User: The target is a bacterial DUF3783 domain-containing protein.

Target sequence: MRETLLFFNFPDKKQWIRLQQAFLPLKLRLKKIPKEDYEKPVGYLAGQKELPCPLKNYEGDELDAPMLVMVGLDRFRMDAVLSCLRSPGMPKIDYKAVLTPTNQSWSVLQLFEELKKEHIQMHIKNPSSKNL

Starting binder: MSEEELKRILYEALADHSDDFAENPVRIVLLSVKESGGLIRADFRVTVGGETLYLRMYIFGGEVYLESVPDPELQ

Predicted complex (target, then binder):
């Protein structure tokens, strides 16, 4: 599976360009997922075309916050991505996931809601923990 | 290597990097090129979606590497 970063809810054009610039040296594929695709499985958007995919465009509200999904990266490469995101001028992205056999069939909306749940639980149990 | 070949190589690398570069008009201006010891270094001004980027491309051993560089007018 090709190393890919999926970005959700990055409406600021200058910020999006900044992200694309920052990741150039890592030789990753970057995809900004339009809101219309938010009812589709995240694995389908990552290139797994065998997954069942609804044809209807999502017409609801944007996500409450930005989300990043990492596809096909080993631990070393994930650490490189996270280090890049800590650079000055990078946006804060509180909701990050790795594509897994479990979550690949979830819609963008389902994944985001699950990450929101985990984010709340993590801050209740470990209020000083870093959210990369 | 010609200016047109350098621009084509840069465009292909950018389009491979992000759908945004593949799906939007991209204007590429070669600013400089240096070649030494099998290494080609080319600097470009690139405009996409109304934004301007300054990019450096290295070609060595058949591999292409990209990075952003500061605006040369601001140095």
């Amino acid at each position: 599976m090709r190393e890919t970063l999926l970005f959700f809810n990055f409406p600021d054009k200058k910020q999006w360009i900044r992200l694309q610039q920052a990741f150039l040296p890592l030789k990753l594929r970057l995809k900004k997922i339009p809101k219309e695709d938010y009812e589709k499985p995240v694995g389908y958007l990552a290139g797994q075309k065998e997954l069942p995919c609804p044809l209807k465009n999502y017409e609801g509200d944007e996500l409450d916050a930005p989300m990043l999904v990492m596809v096909g990266l080993d631990r070393f490469r994930m650490d490189a991505v996270l280090s890049c995101l800590r650079s000055p001028g990078m946006p804060k992205i509180d909701y990050k996931a790795v594509l897994t056999p479990t979550n690949q069939s979830w819609s963008v909306l389902q994944l985001f809601e699950e990450l929101k749940k985990e984010h709340i639980q993590m801050h209740i149990k470990n209020p000083s923990s870093k959210n990369l | 290597m010609s200016e047109e070949e350098l621009k084509r190589i840069l465009y292909e690398a950018l389009a491979d990097h992000s759908d945004d570069f593949a799906e939007n008009p991209v204007r590429i201006v070669l600013l400089s090129v240096k070649e030494s010891g099998g290494l080609i270094r080319a600097d470009f001004r690139v405009t996409v979606g109304g934004e301007t980027l300054y990019l450096r491309m290295y070609i060595f051993g058949g591999e292409v590497y990209l990075e952003s560089v500061p605006d040369p007018e601001l140095q």

Reply: All structures and binding effects here are computed, not measured.

User: I only have budget for improvements. Does the binder variant Glu51→Arg, Leu53→Ala, Glu63→Gln qualify? Glu51 touches target Lys14 and Ile17, Leu53 touches Ile17 and Gln21, and Glu63 pairs with Lys27.

Reply: It doesn't; predicted binding drops sharply, and no reliable complex emerges. Removing two acids near target lysines while shrinking a hydrophobic contact may be too much at once.

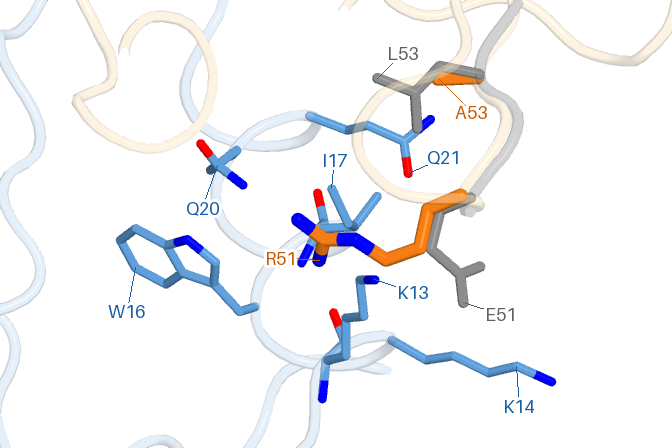
Glu51→Arg and Leu53→Ala, overlaid on the earlier pose near target Lys14, Ile17 and Gln21, with old side chains gray, new ones orange and target residues blue. Dashes in these pictures mark polar contacts in a single prediction; the text follows the consensus of the predictions, so the two can differ.

User: Does Asp19→Pro, Glu51→Tyr, Glu67→Asp make a better binder? Asp19 forms a salt bridge with target Arg29, Glu51 touches Lys14 and Ile17, and Glu67 grazes Leu24 and Pro25.

Reply: No, it is predicted to be on par with the start. Pro19 loses the bridge, Tyr51 adds contact with target Lys13, and Asp67 stays peripheral. The bridge may be dispensable, or the changes may cancel.

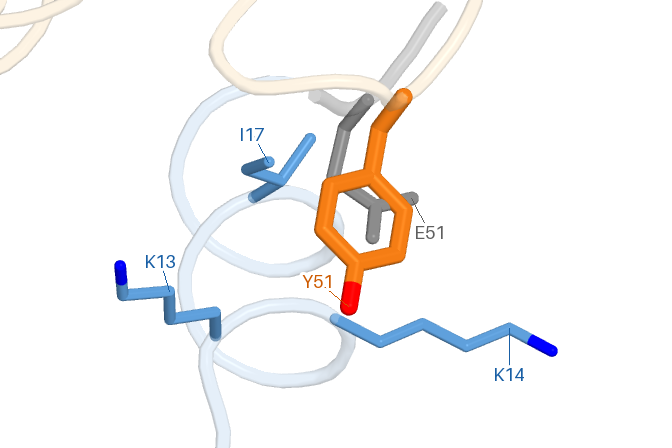
Glu51→Tyr beside target Lys13, Lys14 and Ile17.

User: Where does Leu14→Ile, Leu66→Phe, Ser68→Ala land? Leu14 skims target Leu24, Leu66 rests on it, and Ser68 meets Gln21.

Reply: Below the running best, by prediction. Ile14 and Phe66 both contact target Leu24, and Phe66 reaches Pro25, but Ala68 leaves Gln21 and binder Glu63 loses its salt bridge. The shifted fit may cost more than it gains.

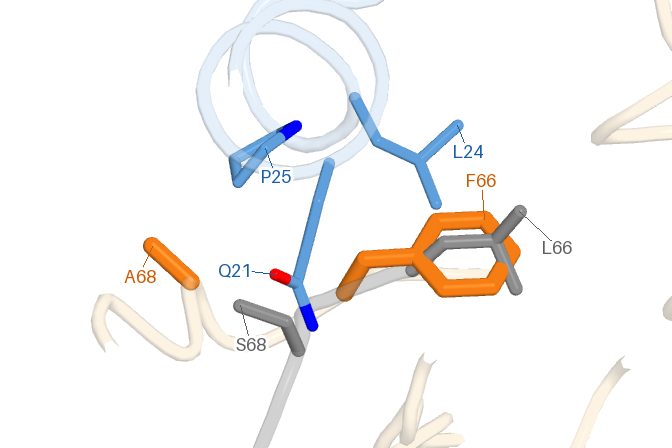
Leu66→Phe and Ser68→Ala near target Gln21, Leu24 and Pro25.

User: Would Ala15→Val, Tyr65→Phe, Ser68→Ala compromise the hold? Ala15 has a backbone hydrogen bond to target Arg29, Tyr65 lies against Lys27, and Ser68 against Gln21.

Reply: Unlikely; the hold is predicted to tighten, making this the running best. All three positions keep their partners, so contacts don't explain the gain. Each side chain becomes more hydrophobic, which may help, but none can be credited alone.

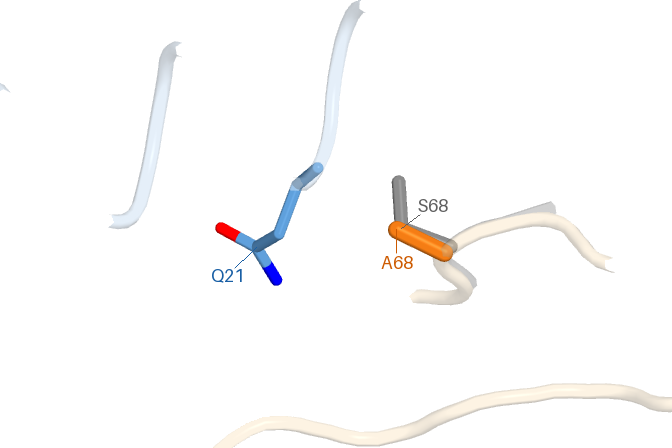
Ser68→Ala beside target Gln21.

User: Is Leu55→Phe a stronger binder? Leu55 only brushes target Leu24.

Reply: No, it is predicted to be weaker. Phe55 sits against target Leu24, but binder Leu53 loses contact with Gln21. The ring may crowd its neighbors.

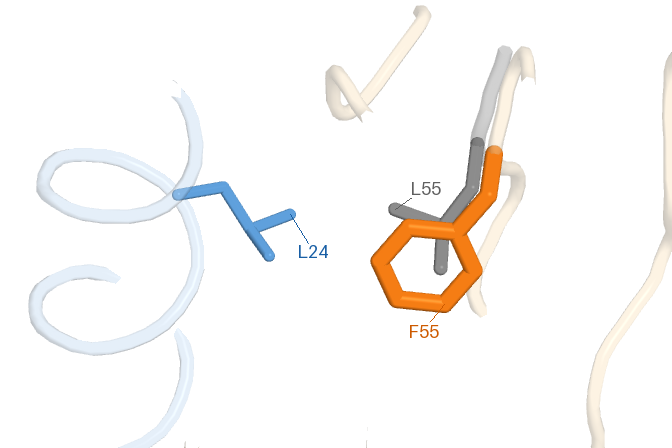
Leu55→Phe beside target Leu24.

User: Does Ser18→Glu qualify as an improvement? Ser18 nestles against target Gln20 and hydrogen-bonds to it.

Reply: It doesn't; computed binding falls a long way. Glu18 touches target Trp16 and Gln20 but loses the hydrogen bond. This loop position probably suits a short polar group better than a long charged one.

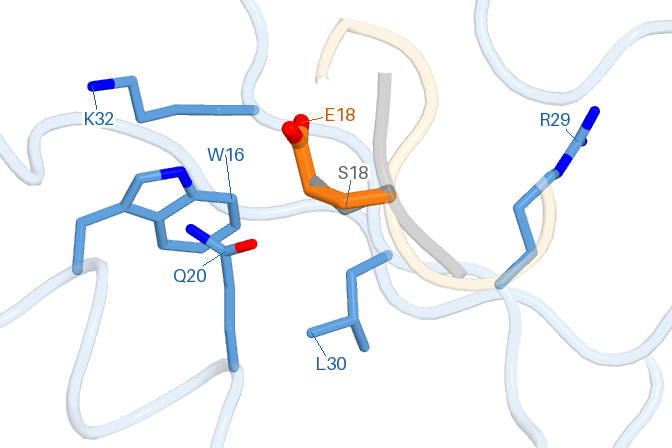
Ser18→Glu with target Trp16, Gln20, Arg29 and Leu30.

User: Is His17→Ser, Asp19→Gly, Phe65→Leu the better binder? His17 hydrogen-bonds to the backbone of target Gln20, Leu28 and Leu30 and contacts Phe23, Leu24 and Leu30. Asp19 pairs with Arg29, and Phe65 touches Lys27.

Reply: No, it is predicted to be far poorer, with no dependable binding pose. Losing His17 is the likeliest cause, since serine cannot fill the same space, though this variant doesn't isolate it.

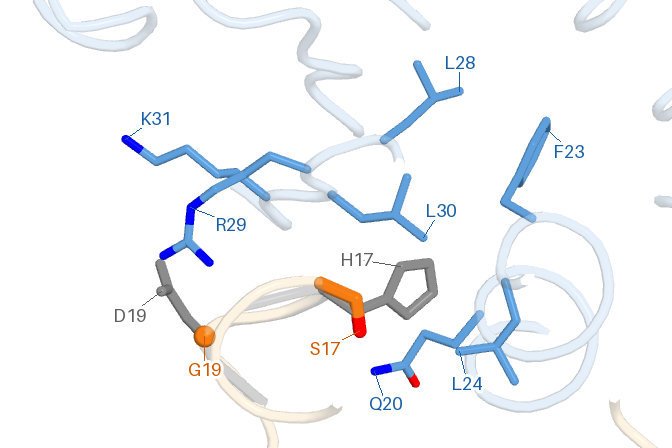
His17→Ser and Asp19→Gly, overlaid on the earlier pose near target Gln20, Phe23, Leu24, Arg29 and Leu30.

User: Where does Asp16→Met, Leu53→Ile, Leu55→Met land? Asp16 has a salt bridge with target Arg2 and backbone hydrogen bonds to Arg2 and Arg29. Leu53 touches Ile17 and Gln21, and Leu55 grazes Leu24.

Reply: Below the running best in the predictions. Met16 keeps only the backbone bond to target Arg2, Ile53 keeps both partners, and Met55 settles on Leu24. Losing the charge pair plausibly contributes.

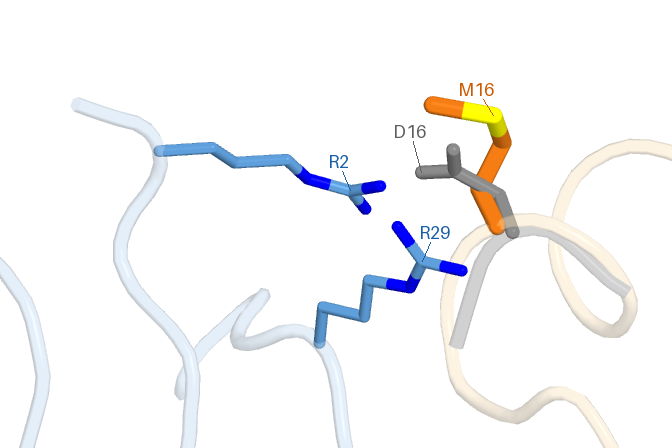
Asp16→Met near target Arg2 and Arg29.

User: Would Leu53→Phe, Phe65→Leu, Leu66→Pro compromise the hold? Leu53 touches target Ile17 and Gln21, Phe65 touches Lys27, and Leu66 touches Leu24.

Reply: Yes, severely, according to the prediction. Phe53 keeps its partners, Leu65 shifts to target Pro25, and Pro66 hardly reaches Leu24. Proline lacks a backbone NH and may also distort this binder strand.

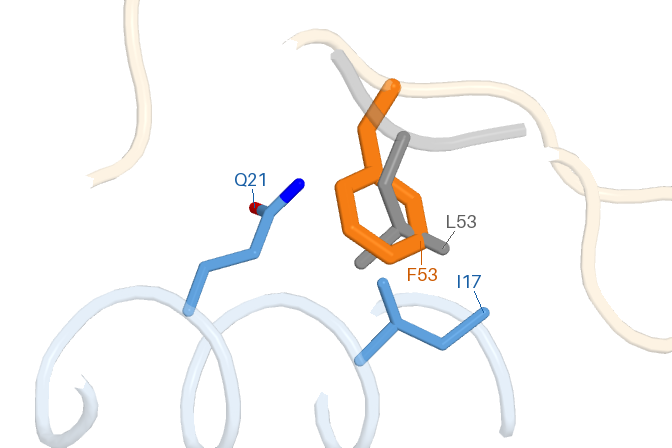
Leu53→Phe beside target Ile17 and Gln21.

User: Is Asp19→Glu stronger? Asp19 holds the salt bridge to target Arg29.

Reply: No, it is predicted to be equivalent. The bridge disappears and Glu19 only skims target Leu30, while binder Asp20 gains a hydrogen bond to Trp16, and Gly49 and Glu51 engage Lys13. The bridge again seems replaceable.

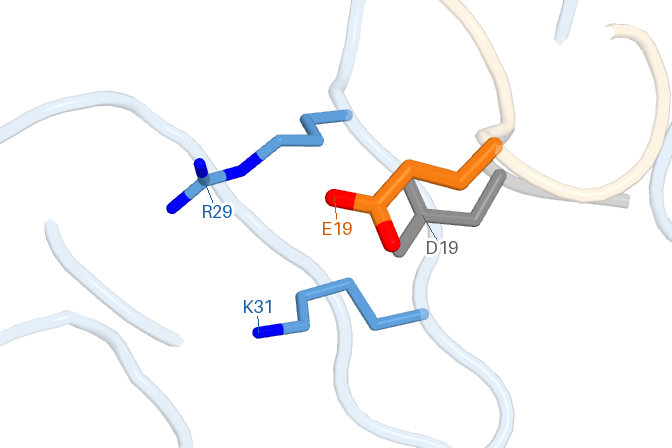
Asp19→Glu near target Arg29 and Lys31.

User: Does Asp19→Lys, Phe21→Asp, Leu53→Phe earn a place in my budget? Asp19 pairs with target Arg29, Phe21 brushes Gln20, and Leu53 contacts Ile17 and Gln21.

Reply: It doesn't; predicted binding plunges, and the binder finds no convincing placement. Lys19 may repel target Arg29, and replacing Phe21 could unsettle the binder's fold, but the effects can't be separated.

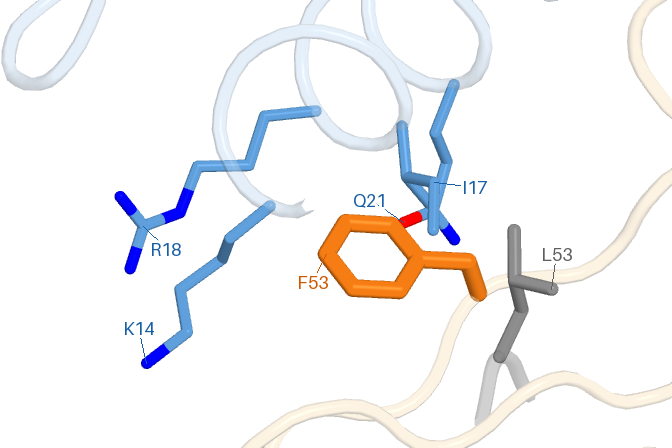
Leu53→Phe among target Lys14, Ile17, Arg18 and Gln21.

User: Does Val15→Glu, Asp19→Gln, Ala68→Gln bind better than the running best? Val15's backbone and Asp19's side chain engage target Arg29, and Ala68 touches Gln21.

Reply: No, it is expected to be much poorer, and no trustworthy complex forms. Since position 19 can lose its bridge without obvious harm, the long polar replacements at 15 and 68 are reasonable suspects.

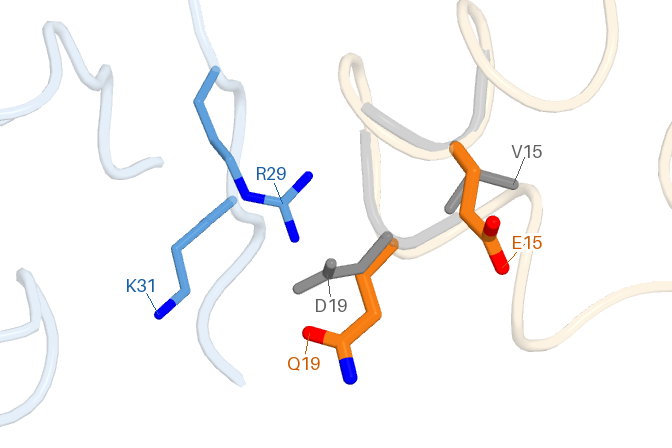
Asp19→Gln and Val15→Glu, overlaid on the earlier pose near target Arg29 and Lys31.

User: Where does Leu66→Tyr land? Leu66 rests on target Leu24.

Reply: Above the running best in predicted binding, so it is carried forward. Tyr66 stays on target Leu24. Binder His17 adds contact with Gln20 and a hydrogen bond to Leu24's backbone, and Asp20 bonds to Trp16, while Glu63 and Phe65 release Lys27. Tyrosine may seat the binder better along the target helix. The earlier Phe66 came with other mutations, so the hydroxyl's role is unclear.

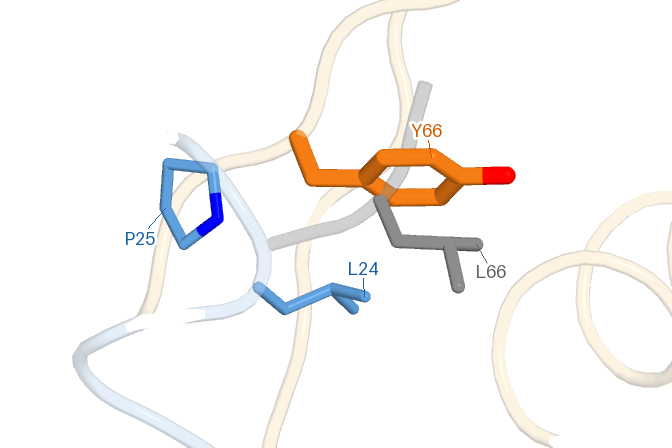
Leu66→Tyr beside target Leu24 and Pro25.

User: Would Leu55→Phe compromise the hold in this background? Leu55 now sits against target Leu24.

Reply: Yes, the modelled hold loosens. Phe55 touches both target Gln21 and Leu24, yet fares worse again, suggesting the ring is too bulky here.

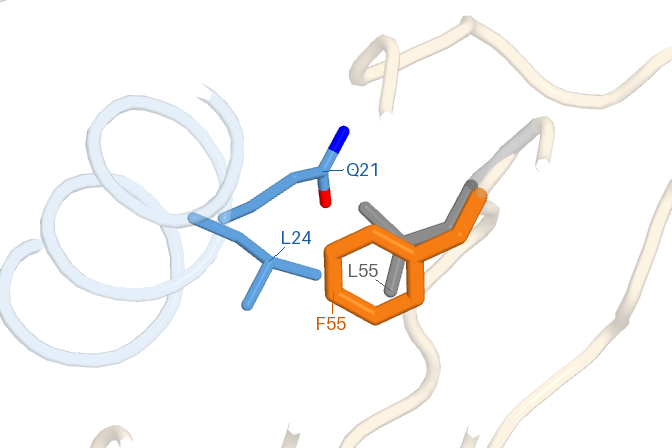
Leu55→Phe near target Gln21 and Leu24.

User: Is Glu51→Tyr alone stronger? Glu51 lies against target Lys13, Lys14 and Ile17.

Reply: No, it is predicted to be weaker. Tyr51 keeps all three partners but gives up a negative charge beside two lysines, a likely cost. Its earlier neutral showing involved other mutations and a different background.

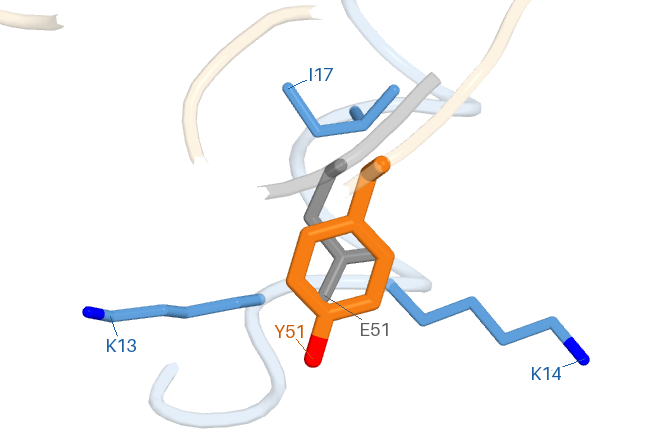
Glu51→Tyr against target Lys13, Lys14 and Ile17.

User: Does Asp19→Tyr, Leu55→His, Tyr66→Val qualify as an improvement? Asp19 pairs with target Arg29, and Leu55 and Tyr66 both contact Leu24.

Reply: It doesn't; computed binding falls steeply, leaving no credible pose. Making one partner of target Leu24 polar and the other smaller probably undermines that patch, though Tyr19 may contribute.

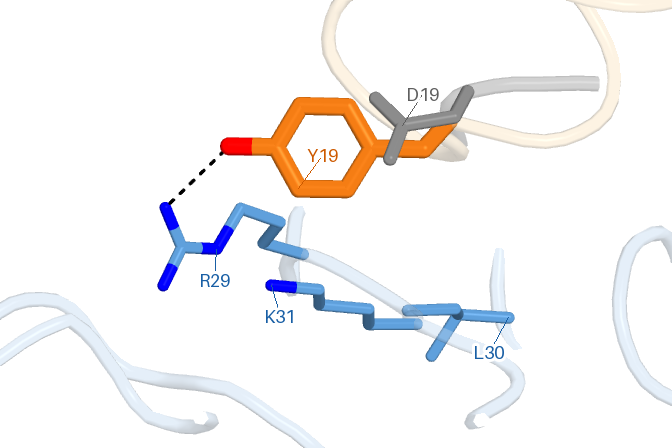
Asp19→Tyr near target Arg29, Leu30 and Lys31.

User: Which design is best overall, and what does this target want?

Reply: The best carries Ala15→Val, Tyr65→Phe, Leu66→Tyr and Ser68→Ala. It is predicted to bind better than the start, with a confidently modelled interface.

Final binder: MSEEELKRILYEALVDHSDDFAENPVRIVLLSVKESGGLIRADFRVTVGGETLYLRMYIFGGEVFYEAVPDPELQ

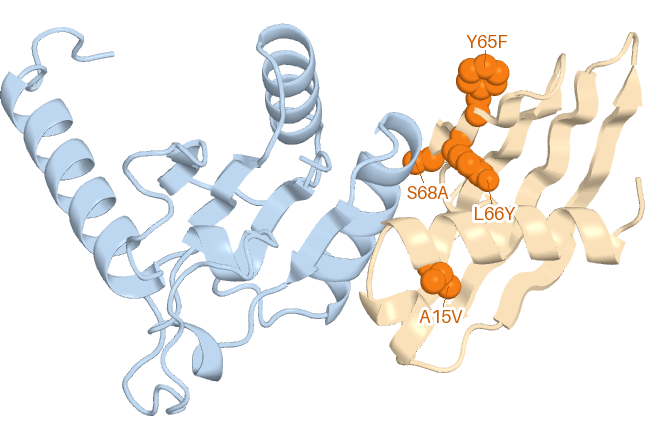
The final complex, with the target pale blue, the binder pale orange and the mutated side chains as orange spheres.

The predictions favor a binder that covers the target's helix from Lys13 to Pro25 and reaches the Arg29–Leu30 strand. Binder His17 appears central, combining hydrogen bonds to the target backbone with packing on Phe23, Leu24 and Leu30. Beside it, a short polar Ser18 suits target Gln20.

Around target Leu24, the predictions favor tyrosine at binder position 66 and leucine at 55. Leu53 covers target Ile17 and Gln21, with a small Ala68 also against Gln21. Acids suit binder position 16, facing target Arg2, and position 51, facing Lys13 and Lys14, whereas Asp19's salt bridge looks negotiable.

The clearest substitutions to avoid are glutamate at 18, phenylalanine at 55 and tyrosine at 51, each of which lowers predicted binding on its own. Shrinking His17 or putting proline at 66 also looks risky, though that evidence comes from combined mutations.